The target is the N-terminal domain-containing PadR transcription regulator of a TACK group archaeon, and the sequence used may be a single domain of it.

Target sequence: MTRPKRETEKVEDLVWKDLAPYIILALLEKEPLHGYGVKKKILELSHAKMGSTTIYAIIYSLMKLGLVEGVWQDRRKVYKLTDKGKYVLDISRKAISQTITA

Starting minibinder, 87 residues: SFDEIADELVEEMKDIRSDGSLSPKEKARKMIKVGRRAIELKNTKAFRRALPEFAKVFDNIDFDDDDEDIEILNKVEDVFEDYYDLL

Computed backbone of the complex, before any changes:
């Protein structure tokens, strides 16, 4: 007998899907990561399993917006924030903080 | 036809994923070759439909920092990058 997904798990999935671009920018602010590294970090934070197709689709969208770029670092293809990405993340963080704490 | 190309690609990837004679990393290397071929032939719509099968192999491997894992991950990154560049 399989147990249905709990309501809190359904809500968490919805939140992580909508926030994933912001979360990925925040992760990349801390250090450059390749896509597998992003996936592992997200799993550690939320226990949500986000597949490689979703993560790469988001990363590529962020690259097309000029917020993220791919670079070679220590024999790896990793993703890092551009200056525009840092700016967008900072504005987003401030806007959320002002709204929540106002 | 597009549907026939996509069906064949999906079935080829399913066959790789379910092949009990292959280790997880052997499956990954074969998936990379099949995905690379599809992208080189510009079968991007077919590859998009096969993406879930392609990704399942890599999502089930626990990669670390050794040279083999780094090489496999870089090749997977190349496939995704080239795919998204064609879109």

The target's site spans helices carrying Tyr36, Lys39, Thr53, Tyr56 and Tyr60, and a neighboring strand-and-loop segment with Trp72, Arg75, Arg76 and Lys77. The binder faces it with helix 3, helix 4 and their connecting loop. All structures and outcomes here are computed, and none comes from an assay. Each design is compared with the parent, the best design up to that point.

The first design is L73K, in helix 4, where the leucine rests against the target's Tyr36. If this mutation is made, the binder is predicted to bind worse. Lysine still reaches Tyr36 and adds the target's His34, but its charge probably suits this basic surface poorly.

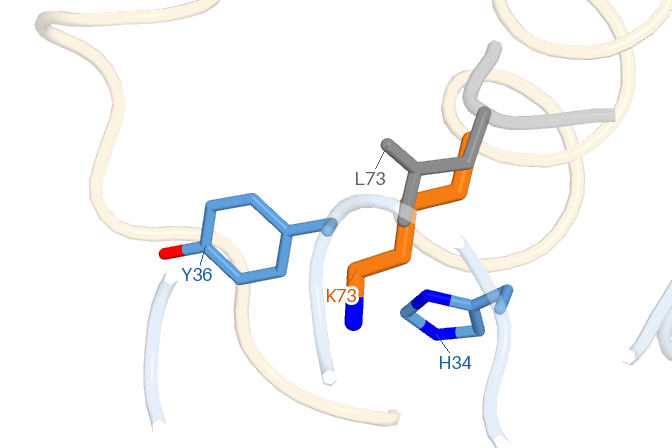
L73K by target His34 and Tyr36, with the old side chain gray, the new one orange and target residues blue. Dashes in these pictures mark polar contacts in a single prediction; the description keeps to bonds found in a majority of the models.

D67G removes a helix 4 aspartate that pairs with the target's Arg75. Against the parent, predicted binding is about unchanged. Glycine makes no lasting contact, so this salt bridge seems dispensable. The parent stays.

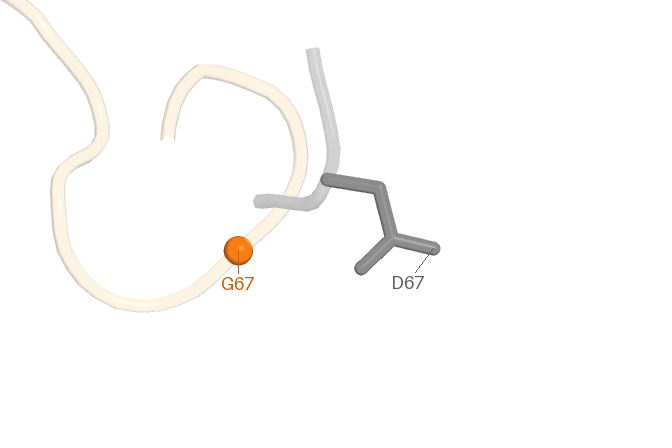
D67G, with the old binder laid onto the new pose.

E77T changes a helix 4 glutamate that hydrogen-bonds to the target's Tyr56, Tyr79 and Gly35 backbone. The mutation is expected to strengthen the complex. Threonine keeps the bond to Tyr56 and adds one to the target's His34, which binder Leu73 now also meets. A short polar group may fit here without the cost of burying a charge. This design becomes the parent.

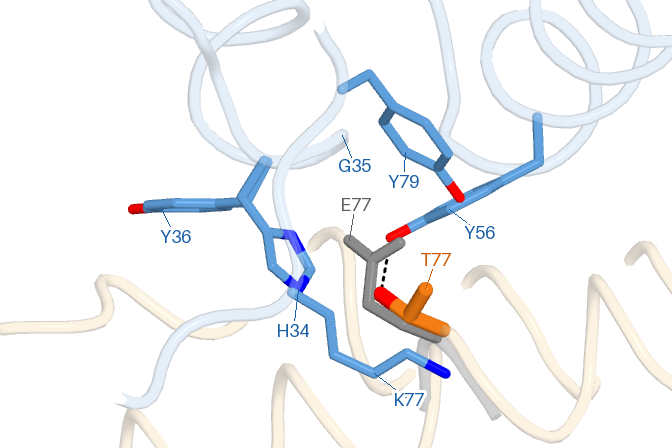
E77T among target His34, Gly35, Tyr36, Tyr56, Lys77 and Tyr79.

A55Q+F80V alters a helix 3 alanine that grazes the target's Thr53 and a helix 4 phenylalanine lying against the target's Tyr56. Applied to this binder, the pair is predicted to be very detrimental. Glutamine hydrogen-bonds to Thr53 and valine still touches Tyr56, but binder Asp59 loses its bond to the target's Ser52 backbone. Crowding at 55 or lost bulk at 80 could be responsible.

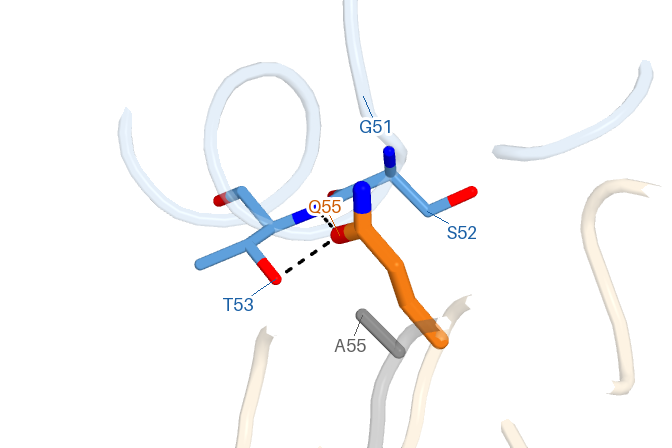
A55Q beside target Gly51, Ser52 and Thr53.

L51Y replaces a helix 3 leucine that leans on the target's Thr53. In this variant, the modelled interaction is greatly weakened. The binder cannot be placed reliably, so its new contacts are unknown; the ring may simply be too large.

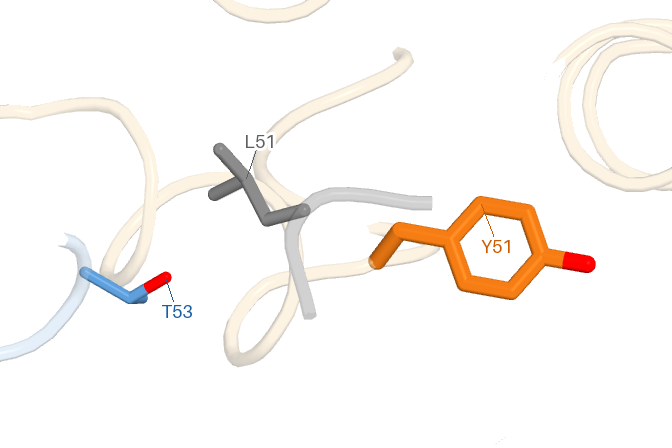
L51Y near target Thr53, with the variant laid onto the earlier pose.

T77L+D85V changes the threonine bonded to the target's His34 and Tyr56, and a helix 4 aspartate that brushes the target's Tyr60. If both are made, the binder is predicted to bind far worse. Leucine touches the target's His34, Tyr56, Lys77 and Tyr79 but cannot hydrogen-bond through its side chain, and valine sits clear. Lost polar pairing is plausible, though neither mutation is tested alone.

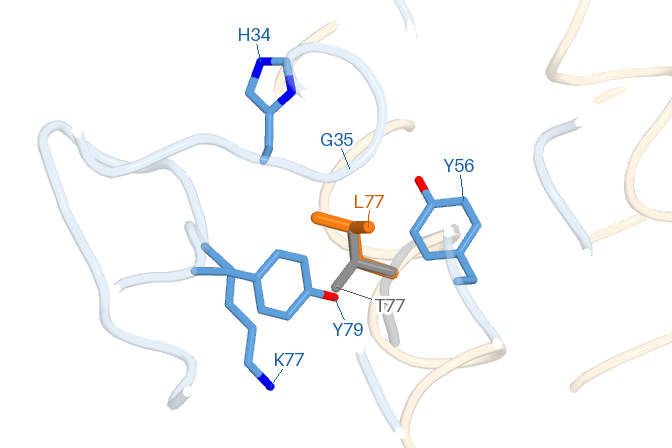
T77L among target His34, Gly35, Tyr56, Lys77 and Tyr79.

T44I+D64G changes positions in helix 3 and the loop, neither in regular contact with the target. Against the parent, the pair is predicted to leave binding about the same. Both new residues also stay clear, and binder Leu73 and Thr77 lose their hydrogen bonds to the target's His34 at little apparent cost.

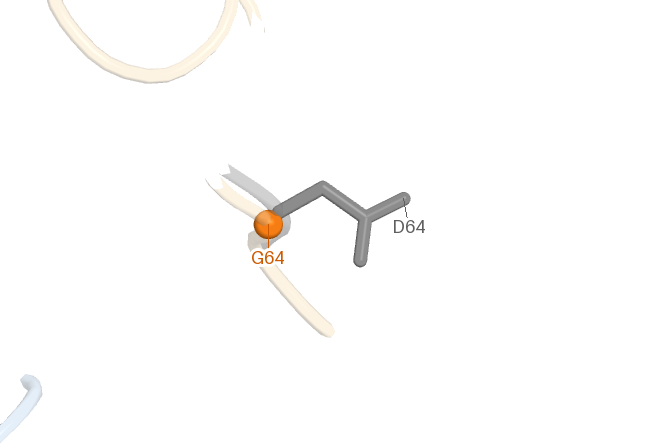
D64G in the double mutant, with no target residue close enough to draw.

D64G now removes that free loop aspartate by itself. It is expected to leave the complex essentially unchanged. Glycine makes no contact either, and binder Asn74 and Asp78 ease away from the target's Lys77. The parent remains the E77T design.

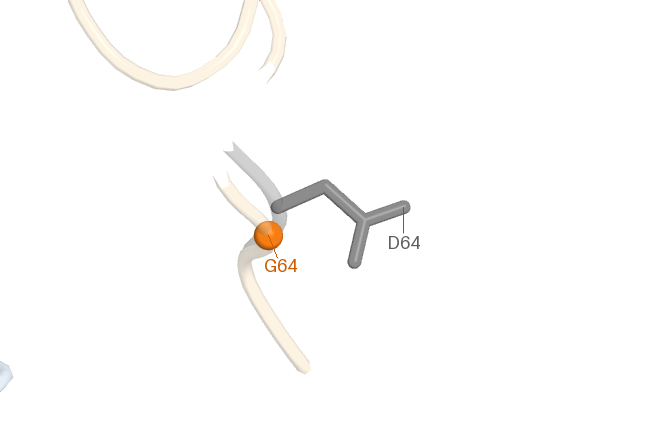
D64G alone, with no target residue close enough to draw.

E81K reverses the charge of a helix 4 glutamate that forms a salt bridge with the target's Lys77 and a hydrogen bond with its Tyr79. Applied to this binder, it is predicted to be detrimental. The lysine finds no partner, the pose shifts, and binder Thr77 and Tyr84 no longer nestle against the target's Tyr56. The acid probably helps hold helix 4 in register.

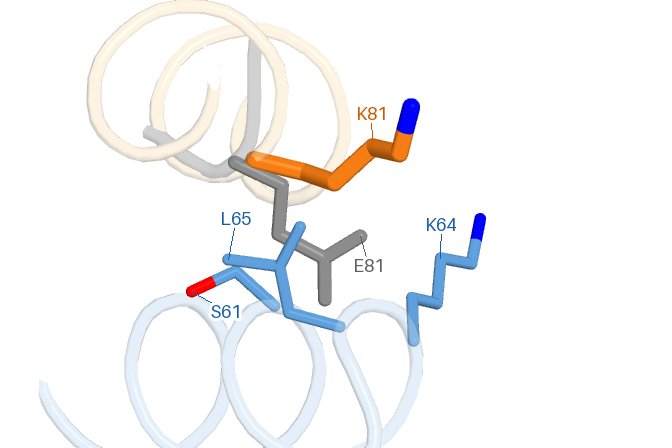
E81K near target Ser61, Lys64 and Leu65, with the old binder laid onto the new pose.

F80L swaps the ring lying against the target's Tyr56 for an aliphatic side chain. In this variant, the predicted interaction is weakened. Leucine keeps the contact, but binder Asp59 slips from the target's Gly51 and Ser52. Together with the valine design, this suggests that a broad aromatic face fills the space better.

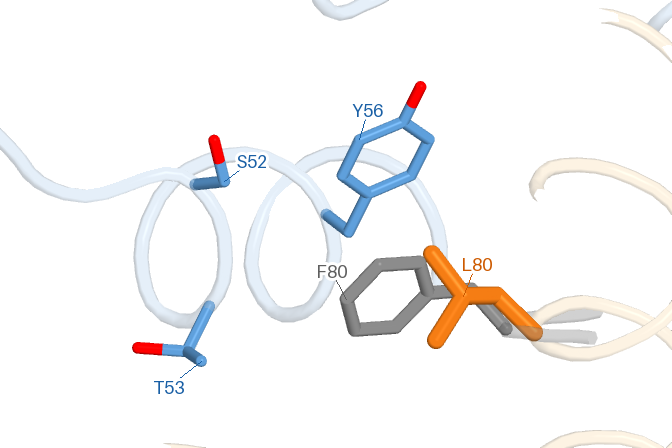
F80L beside target Ser52, Thr53 and Tyr56.

P52K+D64G combines the loop mutation with replacement of a helix 3 proline; neither old residue engages the target. If both are made, the binder is predicted to bind better. The new residues make no direct contact, but binder Phe58 settles against the target's Tyr36 and Ser52. Since D64G alone is neutral, P52K is the likelier cause, perhaps because removing proline lets the helix form more regularly. Both mutations pass into the new parent.

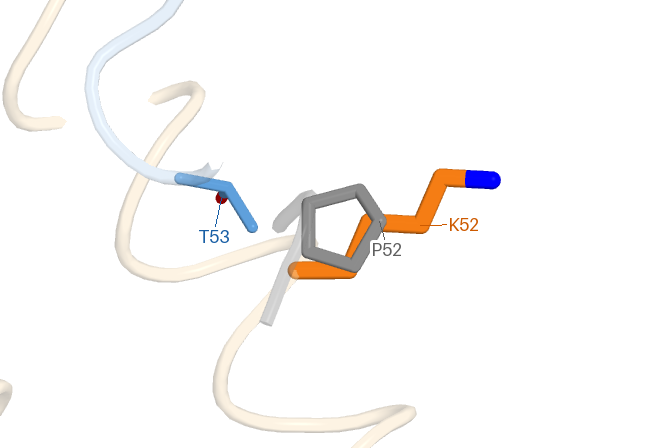
P52K near target Thr53.

F58M replaces that helix 3 ring, now touching the target's Tyr36 and Ser52. Against the parent, it is predicted to give a poorer binder. Methionine holds neither contact, suggesting that a flexible chain cannot stand in for the rigid ring.

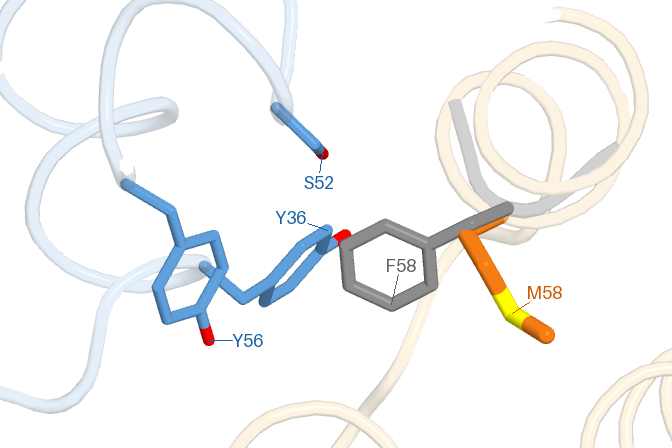
F58M by target Tyr36, Ser52 and Tyr56.

F2N+K75M changes residues in helices 1 and 4 that both stand apart from the target. The pair is expected to strengthen the complex. Neither new residue touches it, yet binder Leu51, Ala55 and Phe58 close onto the target's Thr53, while binder Asp59 gives up its salt bridge to the target's Lys39. Losing a positive charge may help near a basic target, but the contacts do not show which mutation matters. This design becomes the parent.

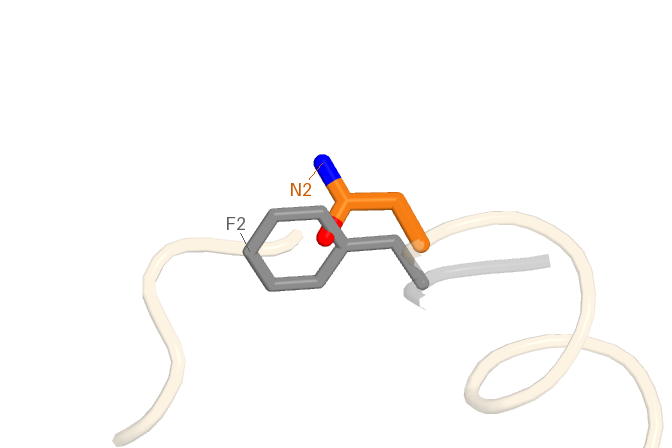
F2N, with the old binder laid onto the new pose.

F58T shrinks the phenylalanine, which in this parent lies across the target's Ser52, Thr53 and Tyr56. Applied here, it is predicted to be strongly detrimental. Threonine hydrogen-bonds to the target's Tyr36, but the pose moves and binder Ala55 leaves the target's Thr53. As with methionine, the missing ring is the likely reason.

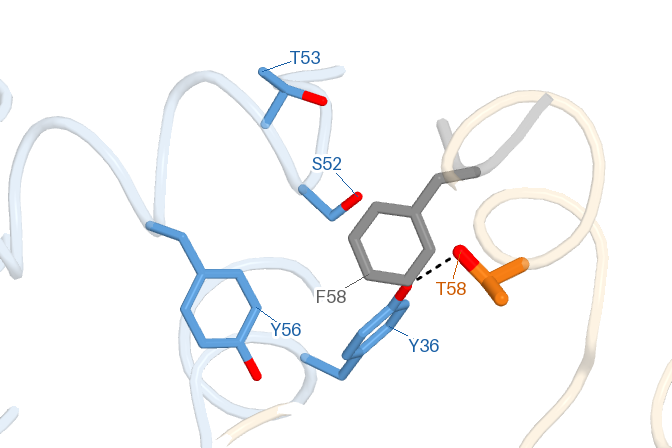
F58T among target Tyr36, Ser52, Thr53 and Tyr56.

L73R+V76I changes helix 4 residues that rest on the target's Tyr36 and Tyr56, respectively. In this variant, the computed interaction is much weaker. Both contacts survive, but the arginine sits near the like charge of the target's Arg76, and binder Ala55 and Phe58 lift off the target's Thr53. Repulsion would agree with L73K, although the larger isoleucine may contribute.

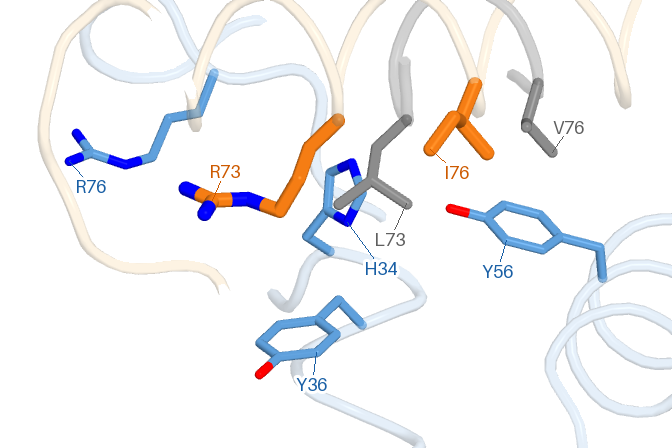
L73R+V76I among target His34, Tyr36, Tyr56 and Arg76.

F54L+I61T alters a helix 3 phenylalanine that skims the target's Thr53 and a loop isoleucine whose backbone hydrogen-bonds to the target's Tyr36. If both are made, the binder is predicted to bind far worse. Leucine is out of contact, threonine only grazes Tyr36, and binder Phe58 parts from the target's Thr53 and Tyr56. Either old side chain may have been bracing the binder's face from within.

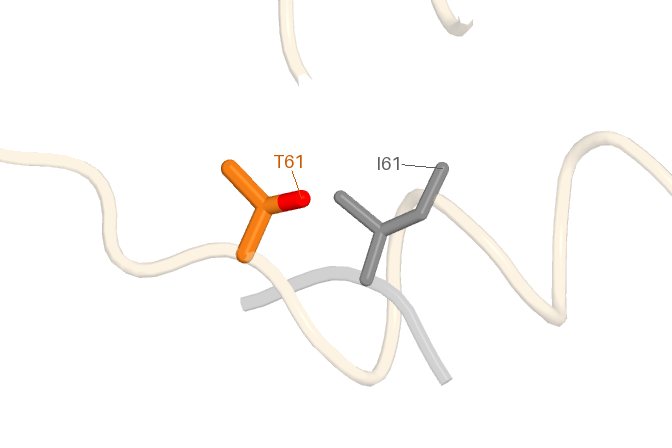
I61T, with no target residue close enough to draw.

L51I+Y83F changes the leucine against the target's Thr53 and a helix 4 tyrosine with no partner on the target. Against the parent, predicted binding is about equal. Isoleucine keeps the Thr53 contact and phenylalanine stays clear, so position 51 seems to accept a similarly sized aliphatic residue. The parent is kept.

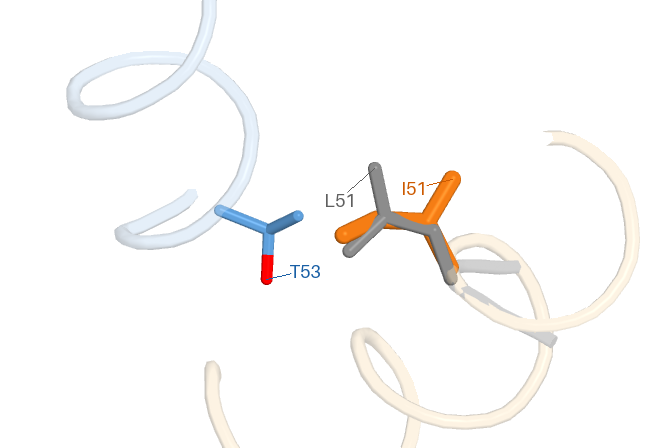
L51I beside target Thr53.

The best design overall carries F2N+P52K+D64G+K75M+E77T. It is predicted to bind far better than the start, and its interface is modelled with confidence.

Final sequence: SNDEIADELVEEMKDIRSDGSLSPKEKARKMIKVGRRAIELKNTKAFRRALKEFAKVFDNIDFGDDDEDIEILNMVTDVFEDYYDLL

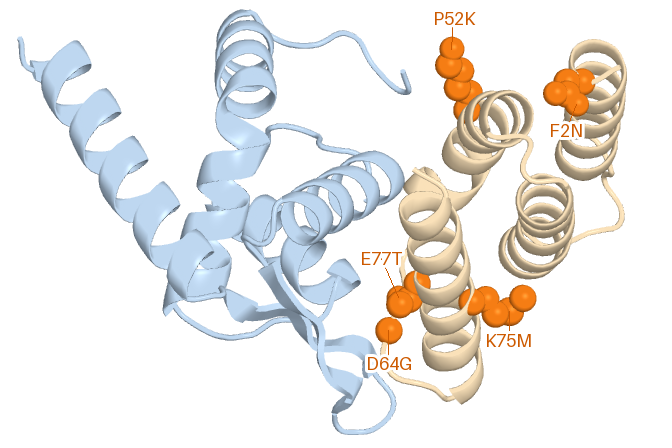
The final complex, with the target pale blue, the binder pale orange and side chains that differ from the start as orange spheres.

For this target, the predictions favor a hydrophobic face with polar support. Binder Phe58 covers the target's Ser52, Thr53 and Tyr56, and binder Phe80 covers its Tyr56, Ala57 and Tyr60; both do best as aromatics. The target's Thr53 suits leucine or isoleucine at binder position 51, with Ala55 alongside. The target's Tyr36 takes binder Leu73 and hydrogen bonds from the loop backbone at 61 and 63. Binder position 77 favors a small polar threonine, and 81 an acid paired with the target's Lys77. Binder Asp59, Asn74 and Tyr84 add hydrogen bonds, though none is varied here, while the salt bridge from binder Asp67 appears optional.

The predictions argue against positive charge at binder positions 73 and 81, tyrosine at 51, loss of the ring at 58 or 80, and trimming 54 and 61 together. They also favor looking beyond the contact surface, since some of the gains come from mutations with no direct target contact when introduced.